# Design review: a helical minibinder against an alkaline phosphatase family protein

The target is an alkaline phosphatase family protein, or possibly one domain of it. Its site is built mostly from loops, which present hydrophobic side chains and backbone groups around a more polar pocket.

Target sequence: MSVPALSWRKRCKVIFVLGIDAATWVVVKPNLAVLPSFKRLTELGQARELILKEKPVSPSIWCGMFSGKTLEEHGHEDFVLEGRLVKREDIKVDFIWDILEREGKKVKALNVPFVVPPYSFRVDFKPVGFGLPTSEKEWQEELERVSLKAKELMAEKLDVLIVVYTLLDRIQHFHWGEDCVLEWYRKLDCKMGELLLDTGFLNERQNKLIVISDHGFCSFGEAKVQTLPLKSEWGELKGDHHENALLITANIDYPVERPQDVFFALRKEFEGGCR

Starting binder sequence: SEEEEFEELLEEAEQAEEALEKKVEKVVKLRKKIRELERKLREGDDDDAEKLKKEIRDLKGEINFLNQELNFLMIGHAGLMEQIEAHRERRRRQ

Here is the predicted structure of the unmutated complex.
């Protein structure tokens, strides 16, 4: 046994990617005093504003995040191709989970947007609201059930765990500017603490964390590009996507400066191999 | 019961499929309208250009919102199908 070799063997490396659709510093930064898990994670790691160079449109950002490709390279901007739903075969990129699994890594992805169509989640999870939670009851159910399943998956021997909460995006679409938005951030913050702090995940220095949103959120008129309509079939929308996405990393050496860099960060963490 | 859970999964998958179809149809309609407006923009006066550009932008925004919903529904439908297949696999083992 040598100290350098023991160091990599003592690192039962698990990389946790926590996606929070539409999470924004606009809510988090001024409210860190009541968001203790966000606050603690910014202290344990590095927090930054991830300024998007592409339109803050979820399909292209999530696809780029897990393929390492820009919109121009992957071409996946929407899900309707010539009058039909797009199929996996229409998306000519390799996703990080495909690559790592072919290399013998154990990867699980829970509730991840824009896996089209998902051909392996390898999780036992019944989606909330057919995958589109739109009521307070369904948002609460997503929060509880994604958190419970994520905790179960963390007990498995995985190399990579990807978990996404989607509820904040729709909550902010319908309630931006209302006090309840912060209350939902506080509920999510509580679950983040249970998953990442109370389990001791980050007490293991070899464990690595990326907390990321695909975009931020704002009132209409505040973003450089308006990407959402004022009205939907669900009623008036209260806000719009913003180019300032949320990023918190812990124990990640690869500089994440674009969503695509999540792909390269994950690739880099496994290229160095155990010796 | 396990039979009731299975039937609920089948009903939810069917509902997701119907929702997906309806949203695909909306996207197709919006794209046709955008093409019509783009044609008017190229053929019309400069005085109407800003109004047409705003209308096109709003319709593209509707497509963006529908695409988010399509994505979530596609993931949800895939998750339901995984649950349904798990039930079928258990029955095959029996």
């Amino acid at each position: 046994m040598s100290v350098p070799a023991l160091s990599w063997r003592k690192r039962c490396k698990v990389i946790f990617v926590l996606g929070i659709d539409a999470a924004t510093w606009v809510v988090v930064k001024p409210n860190l005093a009541v968001l203790p898990s966000f606050k603690r994670l910014t202290e344990l790691g590095q927090a930054r504003e991830l300024i998007l160079k592409e339109k803050p449109v979820s399909p292209s950002i999530w696809c780029g995040m897990f393929s390492g490709k820009t919109l121009e390279e992957h071409g996946h901007e929407d899900f309707v191709l010539e009058g039909r739903l797009v199929k996996r075969e229409d998306i000519k990129v390799d996703f990080i989970w495909d690559i790592l699994e072919r290399e013998g890594k154990k990867v699980k992805a829970l509730n991840v947007p824009f896996v089209v169509p998902p051909y392996s989640f390898r999780v036992d999870f019944k989606p909330v609201g057919f995958g589109l939670p739109t009521s307070e009851k369904e948002w609460q159910e997503e929060l509880e059930r994604v958190s419970l399943k994520a905790k179960e998956l963390m007990a498995e021997k995985l190399d990579v765990l990807i978990v996404v909460y989607t509820l904040l995006d729709r909550i902010q679409h319908f309630h931006w500017g209302e006090d309840c938005v912060l209350e939902w951030y506080r509920k999510l913050d509580c679950k983040m603490g249970e998953l990442l702090l109370d389990t001791g995940f980050l007490n293991e220095r070899q464990n690595k964390l990326i907390v990321i949103s695909d975009h931020g959120f704002c009132s209409f008129g505040e973003a450089k590009v308006q990407t959402l309509p004022l009205k939907s079939e669900w009623g008036e929308l209260k806000g719009d996507h913003h180019e300032n996405a949320l990023l918190i990393t812990a124990n990640i050496d690869y500089p994440v400066e674009r969503p695509q860099d999540v792909f390269f960060a994950l690739r880099k963490e496994f290229e160095g191999g155990c010796r | 019961s396990e039979e009731e859970e299975f039937e609920e999964l089948l009903e939810e998958a069917e509902q997701a499929e119907e929702a997906l179809e309806k949203k695909v149809e909306k996207v197709v309609k919006l794209r046709k309208k955008i093409r019509e407006l783009e044609r008017k923009l190229r053929e019309g006066d400069d005085d109407d250009a800003e109004k047409l550009k705003k209308e096109i932008r709003d319709l593209k925004g509707e497509i963006n919102f529908l695409n988010q919903e399509l994505n979530f529904l596609m993931i949800g439908h895939a998750g339901l199908m995984e649950q349904i297949e798990a039930h079928r696999e258990r029955r095959r083992r029996q």

The 94-residue binder meets this site with two helices. Helix 1 runs past target Val80, Leu85 and Phe130. Helix 2 supplies most of the interface, reaching from the target's Pro229 loop, across the pocket at Asp169 and the patch at Phe79 and Phe114, to the Lys126 loop. All structures and binding effects here are computed rather than measured, and they may be mistaken.

## The target's Lys126 loop and Phe114 patch

The first candidate changes Leu9 to Phe in helix 1 and is predicted to be neutral relative to the starting design. Leucine rests against target Lys126, whereas phenylalanine only grazes it. The larger ring gains nothing, and the contact it loosens seems to matter little. The starting design remains the running best.

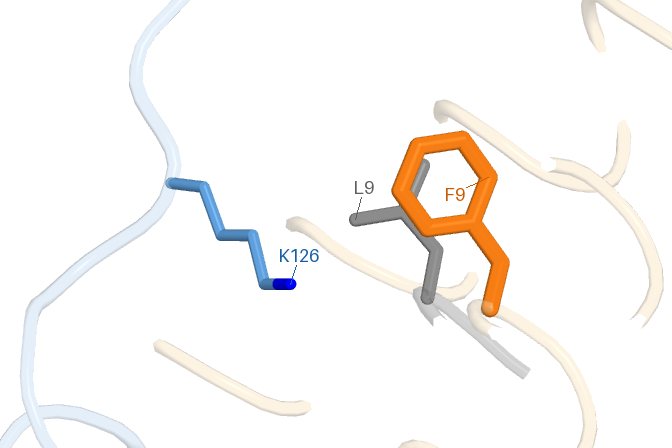
Binder Leu9 to Phe beside target Lys126, with the old side chain in gray, the new one in orange and the target in blue. Here and below, any dashes link polar atoms that lie close in one sampled model; a bond that most other predictions lack is treated as absent in the text.

Asn71 to Gln, in the middle of helix 2, is predicted to be tolerated, with no gain. Both amides lie against target Phe79, Pro113 and Phe114 and hydrogen-bond to the Phe114 backbone. The patch apparently has room for an extra methylene but no use for it, and Asn71 stays.

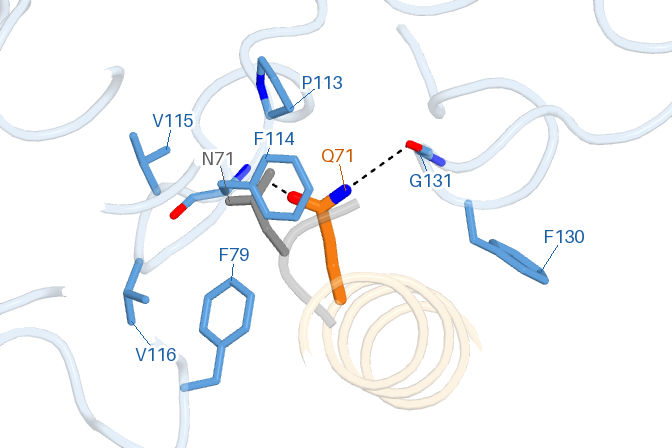
Binder Asn71 to Gln among target residues including Phe79, Pro113 and Phe114.

Further along helix 2, Gly76 to Tyr is predicted to strengthen binding. Glycine scarcely reaches target Pro127, Phe130 and Gly131, while tyrosine settles against the Phe130 ring. Nearby contacts shift too: binder Phe65 gains target Leu132 and binder Phe72 gains target Pro133, while the losses include the salt bridge from binder Glu69 to target Arg170. Covering a hydrophobic ring is a plausible source of the benefit, and removing a flexible glycine may also steady the helix. This candidate becomes the running best.

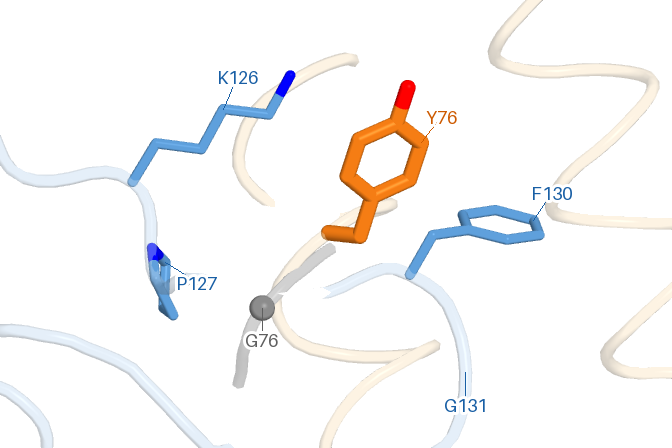
Binder Gly76 to Tyr with target Lys126, Pro127, Phe130 and Gly131.

Changing Glu82 to Leu, toward the end of helix 2, is predicted to leave binding much the same. Although the glutamate touches target Phe121 in the starting design, it has no lasting partner in the running best, and leucine finds none either. A hydrophobic side chain presumably has nothing to bury here. Glu82 is kept.

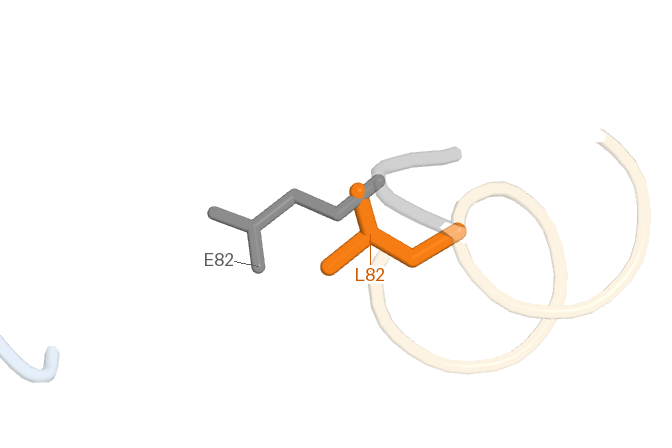
Binder Glu82 to Leu, with no target residue near enough to be drawn.

## The target's Pro229 loop

Asp58 to Ala, earlier in helix 2, is predicted to be harmless but no help. The aspartate's hydrogen bond to target Gln226 disappears, leaving alanine in glancing contact with Pro229, and binder Met74 loses touch with target Pro118. A hydrogen bond at the rim competes with water, which may explain why this one is dispensable. The replacement is not carried forward.

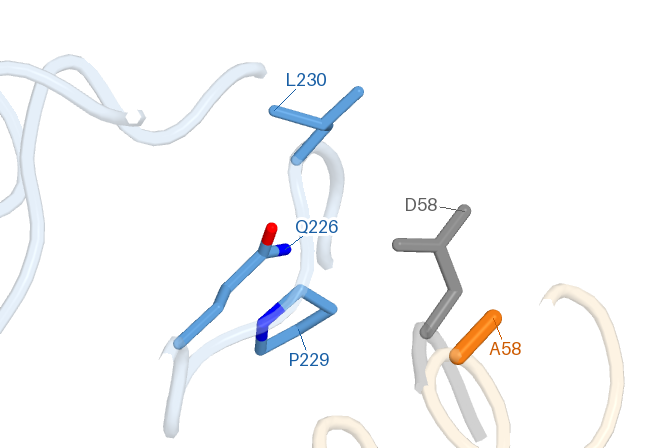
Binder Asp58 to Ala near target Gln226, Pro229 and Leu230.

One helical turn on, Gly61 to Leu is predicted to be neutral. Glycine only skims the loop, whereas leucine fits against target Gln226, Thr227, Leu228 and Pro229. The contacts do not explain why this fuller packing earns nothing, but the result shows that filling out a helical glycine is not automatically rewarded. Gly61 stays.

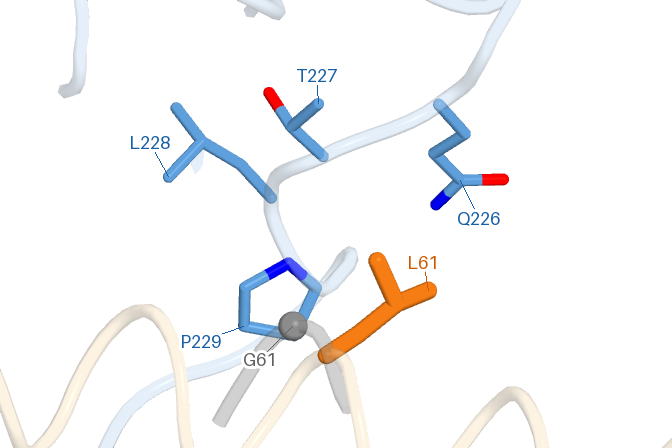
Binder Gly61 to Leu alongside target Gln226, Thr227, Leu228 and Pro229.

## The target surface from Phe79 to Pro127

Met74 to Glu, in helix 2, is predicted to impair binding severely. Methionine lies against target Phe79 and Pro118, while glutamate leaves both and merely brushes Leu85. The disturbance spreads: binder Leu70 moves from target Phe79 to Leu85, and binder Phe65 and Phe72 lose target Leu132 and Pro133, respectively. Binder Glu69 regains its salt bridge with target Arg170, evidently without making up the loss. The likely cause is that a carboxylate, costly to strip of water, cannot stand in for a flexible nonpolar chain on this hydrophobic surface. The running best keeps Met74.

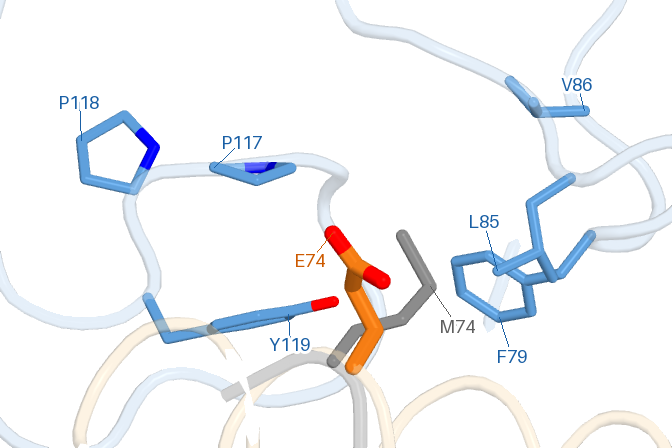
Binder Met74 to Glu with target residues including Phe79, Leu85 and Pro118.

The next candidate changes Gly79 to Tyr in helix 2 and is predicted to be beneficial. Glycine has no stable contact with the target, but tyrosine extends along target Phe125, Lys126 and Pro127. Binder Ala16 also picks up target Phe130, and binder Phe72 picks up Gly131, while binder Val24 and Met74 release target Arg84 and Pro118, respectively. Tyrosine probably suits this edge because its ring can cover proline and the nonpolar stem of lysine while its hydroxyl stays hydrated. The running best now carries both Tyr76 and Tyr79.

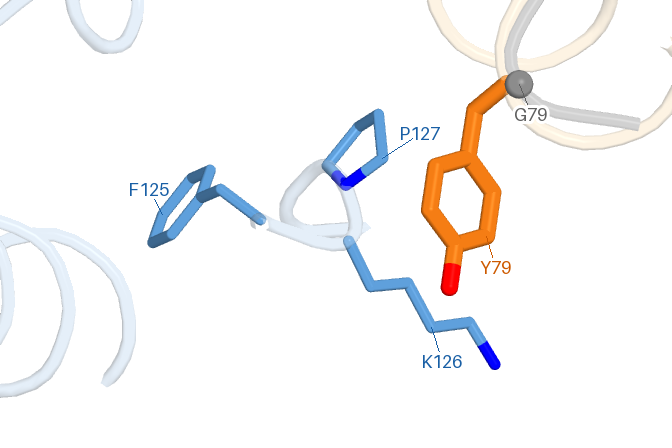
Binder Gly79 to Tyr beside target Phe125, Lys126 and Pro127.

With Ile75 to Met, on the same stretch of helix, predicted binding hardly moves. Methionine preserves the isoleucine's contact with target Pro127 and also reaches Pro118. Binder Met74 likewise gains target Pro118, and binder Asn71 gains Pro113. The cost of ordering a more flexible side chain may offset the added packing. Ile75 is retained.

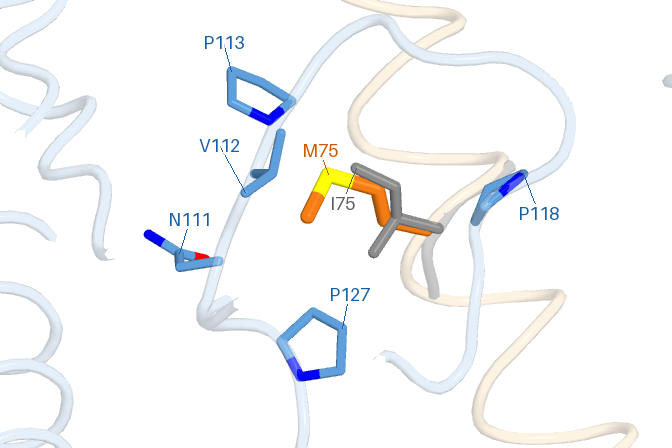
Binder Ile75 to Met among target residues including Val112, Pro113, Pro118 and Pro127.

## The flanking loops and the central pocket

Back at the target's Pro229 loop, binder Asp58 to Asn is predicted to be neutral. Asparagine reproduces the aspartate's hydrogen bonds to target Gln226 and the Leu230 backbone, as well as its contact with Pro229. Taken with the alanine candidate, this suggests that neither charge nor hydrogen bonding is decisive here. Asp58 stays.

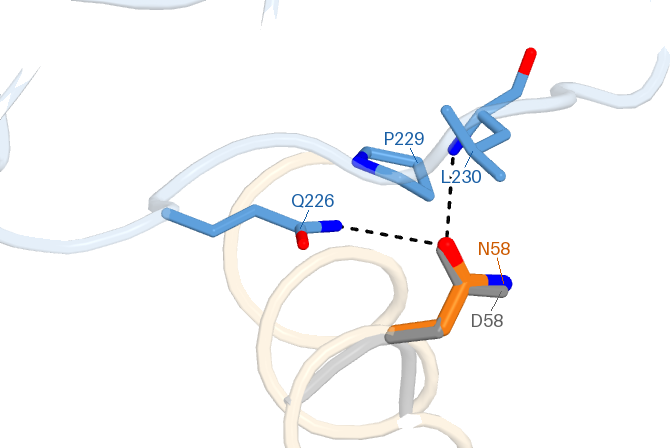
Binder Asp58 to Asn with target Gln226, Pro229 and Leu230.

Tyr76 to Leu is predicted to be tolerated, roughly matching the running best. Leucine gives up target Lys126 but still covers Pro127 and Phe130, and binder Glu12 returns to Phe130. An aliphatic side chain therefore seems able to do the ring's job at this position. Tyr76 remains in place.

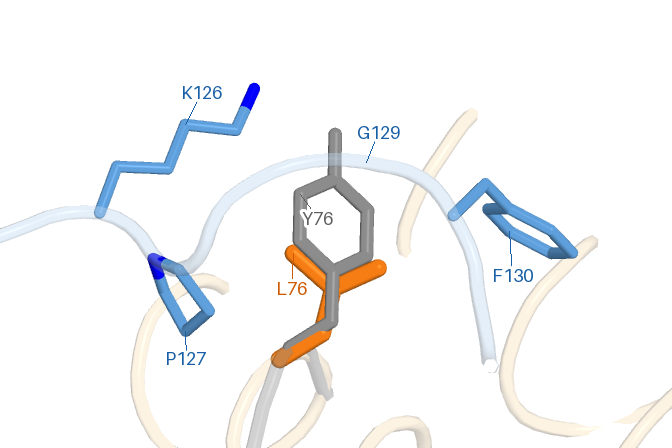
Binder Tyr76 to Leu near target Lys126, Pro127, Gly129 and Phe130.

Where helix 2 faces the pocket, Gln68 to Asp is predicted to be harmless, though no improvement. In the starting design the glutamine hydrogen-bonds to target Ser58, Asp169 and His241, but in the running best it simply leans on Phe114. Aspartate keeps that contact while bringing its negative charge close to target Asp169. Small rearrangements, including binder Asn64 reaching target Val57 and binder Asn71 reaching Pro113, might offset the expected repulsion, but the contacts do not settle this. Gln68 is kept.

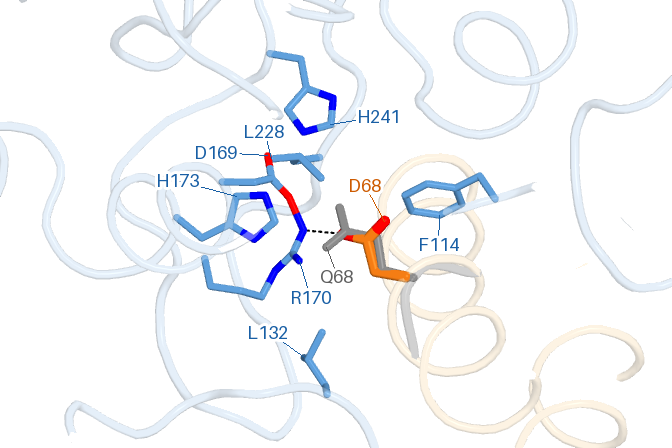
Binder Gln68 to Asp among target residues including Phe114, Asp169, Arg170 and His241.

On helix 1, Gln15 to Met is predicted to neither strengthen nor weaken binding. Both side chains lie against target Phe130. Glutamine's methylenes may already provide what nonpolar contact is useful from this side, and the running best is unchanged.

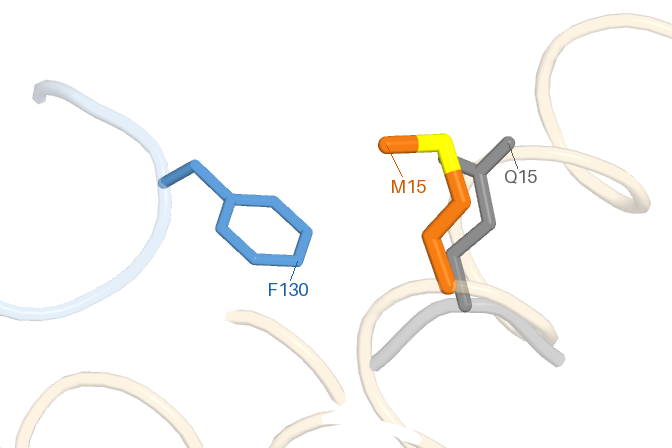
Binder Gln15 to Met next to target Phe130.

Changing Tyr76 to His is predicted to be neutral. Histidine stays on target Phe130 and trades the contacts with Lys126 and Pro127 for a hydrogen bond to the Gly129 backbone. Elsewhere, binder Val24 and Asn71 gain target Arg84 and Pro113, respectively, and binder Glu62 loses Pro229. Tyrosine, leucine and histidine all reach Phe130, which suggests that covering it matters more than the exact chemistry used. Tyr76 stays.

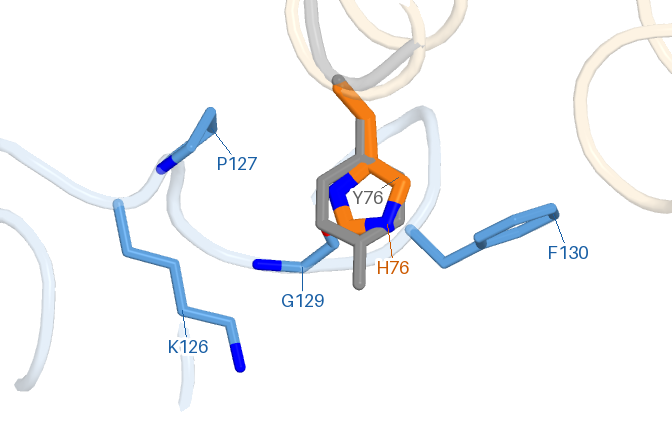
Binder Tyr76 to His with target Lys126, Pro127, Gly129 and Phe130.

## The interface as a whole

The best design overall combines Gly76 to Tyr with Gly79 to Tyr. It is predicted to bind far better than the starting design, and its interface is modelled with confidence.

Final binder sequence: SEEEEFEELLEEAEQAEEALEKKVEKVVKLRKKIRELERKLREGDDDDAEKLKKEIRDLKGEINFLNQELNFLMIYHAYLMEQIEAHRERRRRQ

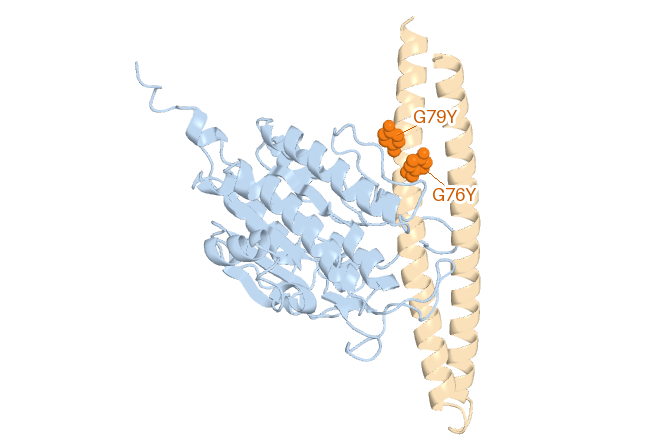
The whole final complex, with the target in pale blue, the binder in pale orange and binder Tyr76 and Tyr79 as orange spheres.

The predictions favor a binder that covers the target's hydrophobic loop surfaces. Binder position 76 needs a side chain that reaches target Phe130, with tyrosine, leucine and histidine serving about equally. Binder position 79 benefits from tyrosine, the only replacement tried there, along target Phe125 to Pro127. Position 74 favors nonpolar methionine against target Phe79 and Leu85, and position 71 accepts either amide at the target's Phe114 backbone.

The modelled interface also rests on binder Phe65 near target His173 and Trp234, binder Phe72 on target Leu132 and Pro133, and a salt bridge from binder Arg31 to target Asp78. No candidate varies these, so their importance is inferred from structure alone.

The replacements tried at binder positions 9, 15, 58, 61, 68, 75 and 82 make little predicted difference, even where they add contact. What the predictions argue against is leaving glycine at binder positions 76 and 79 and, most strongly, placing a negative charge at position 74.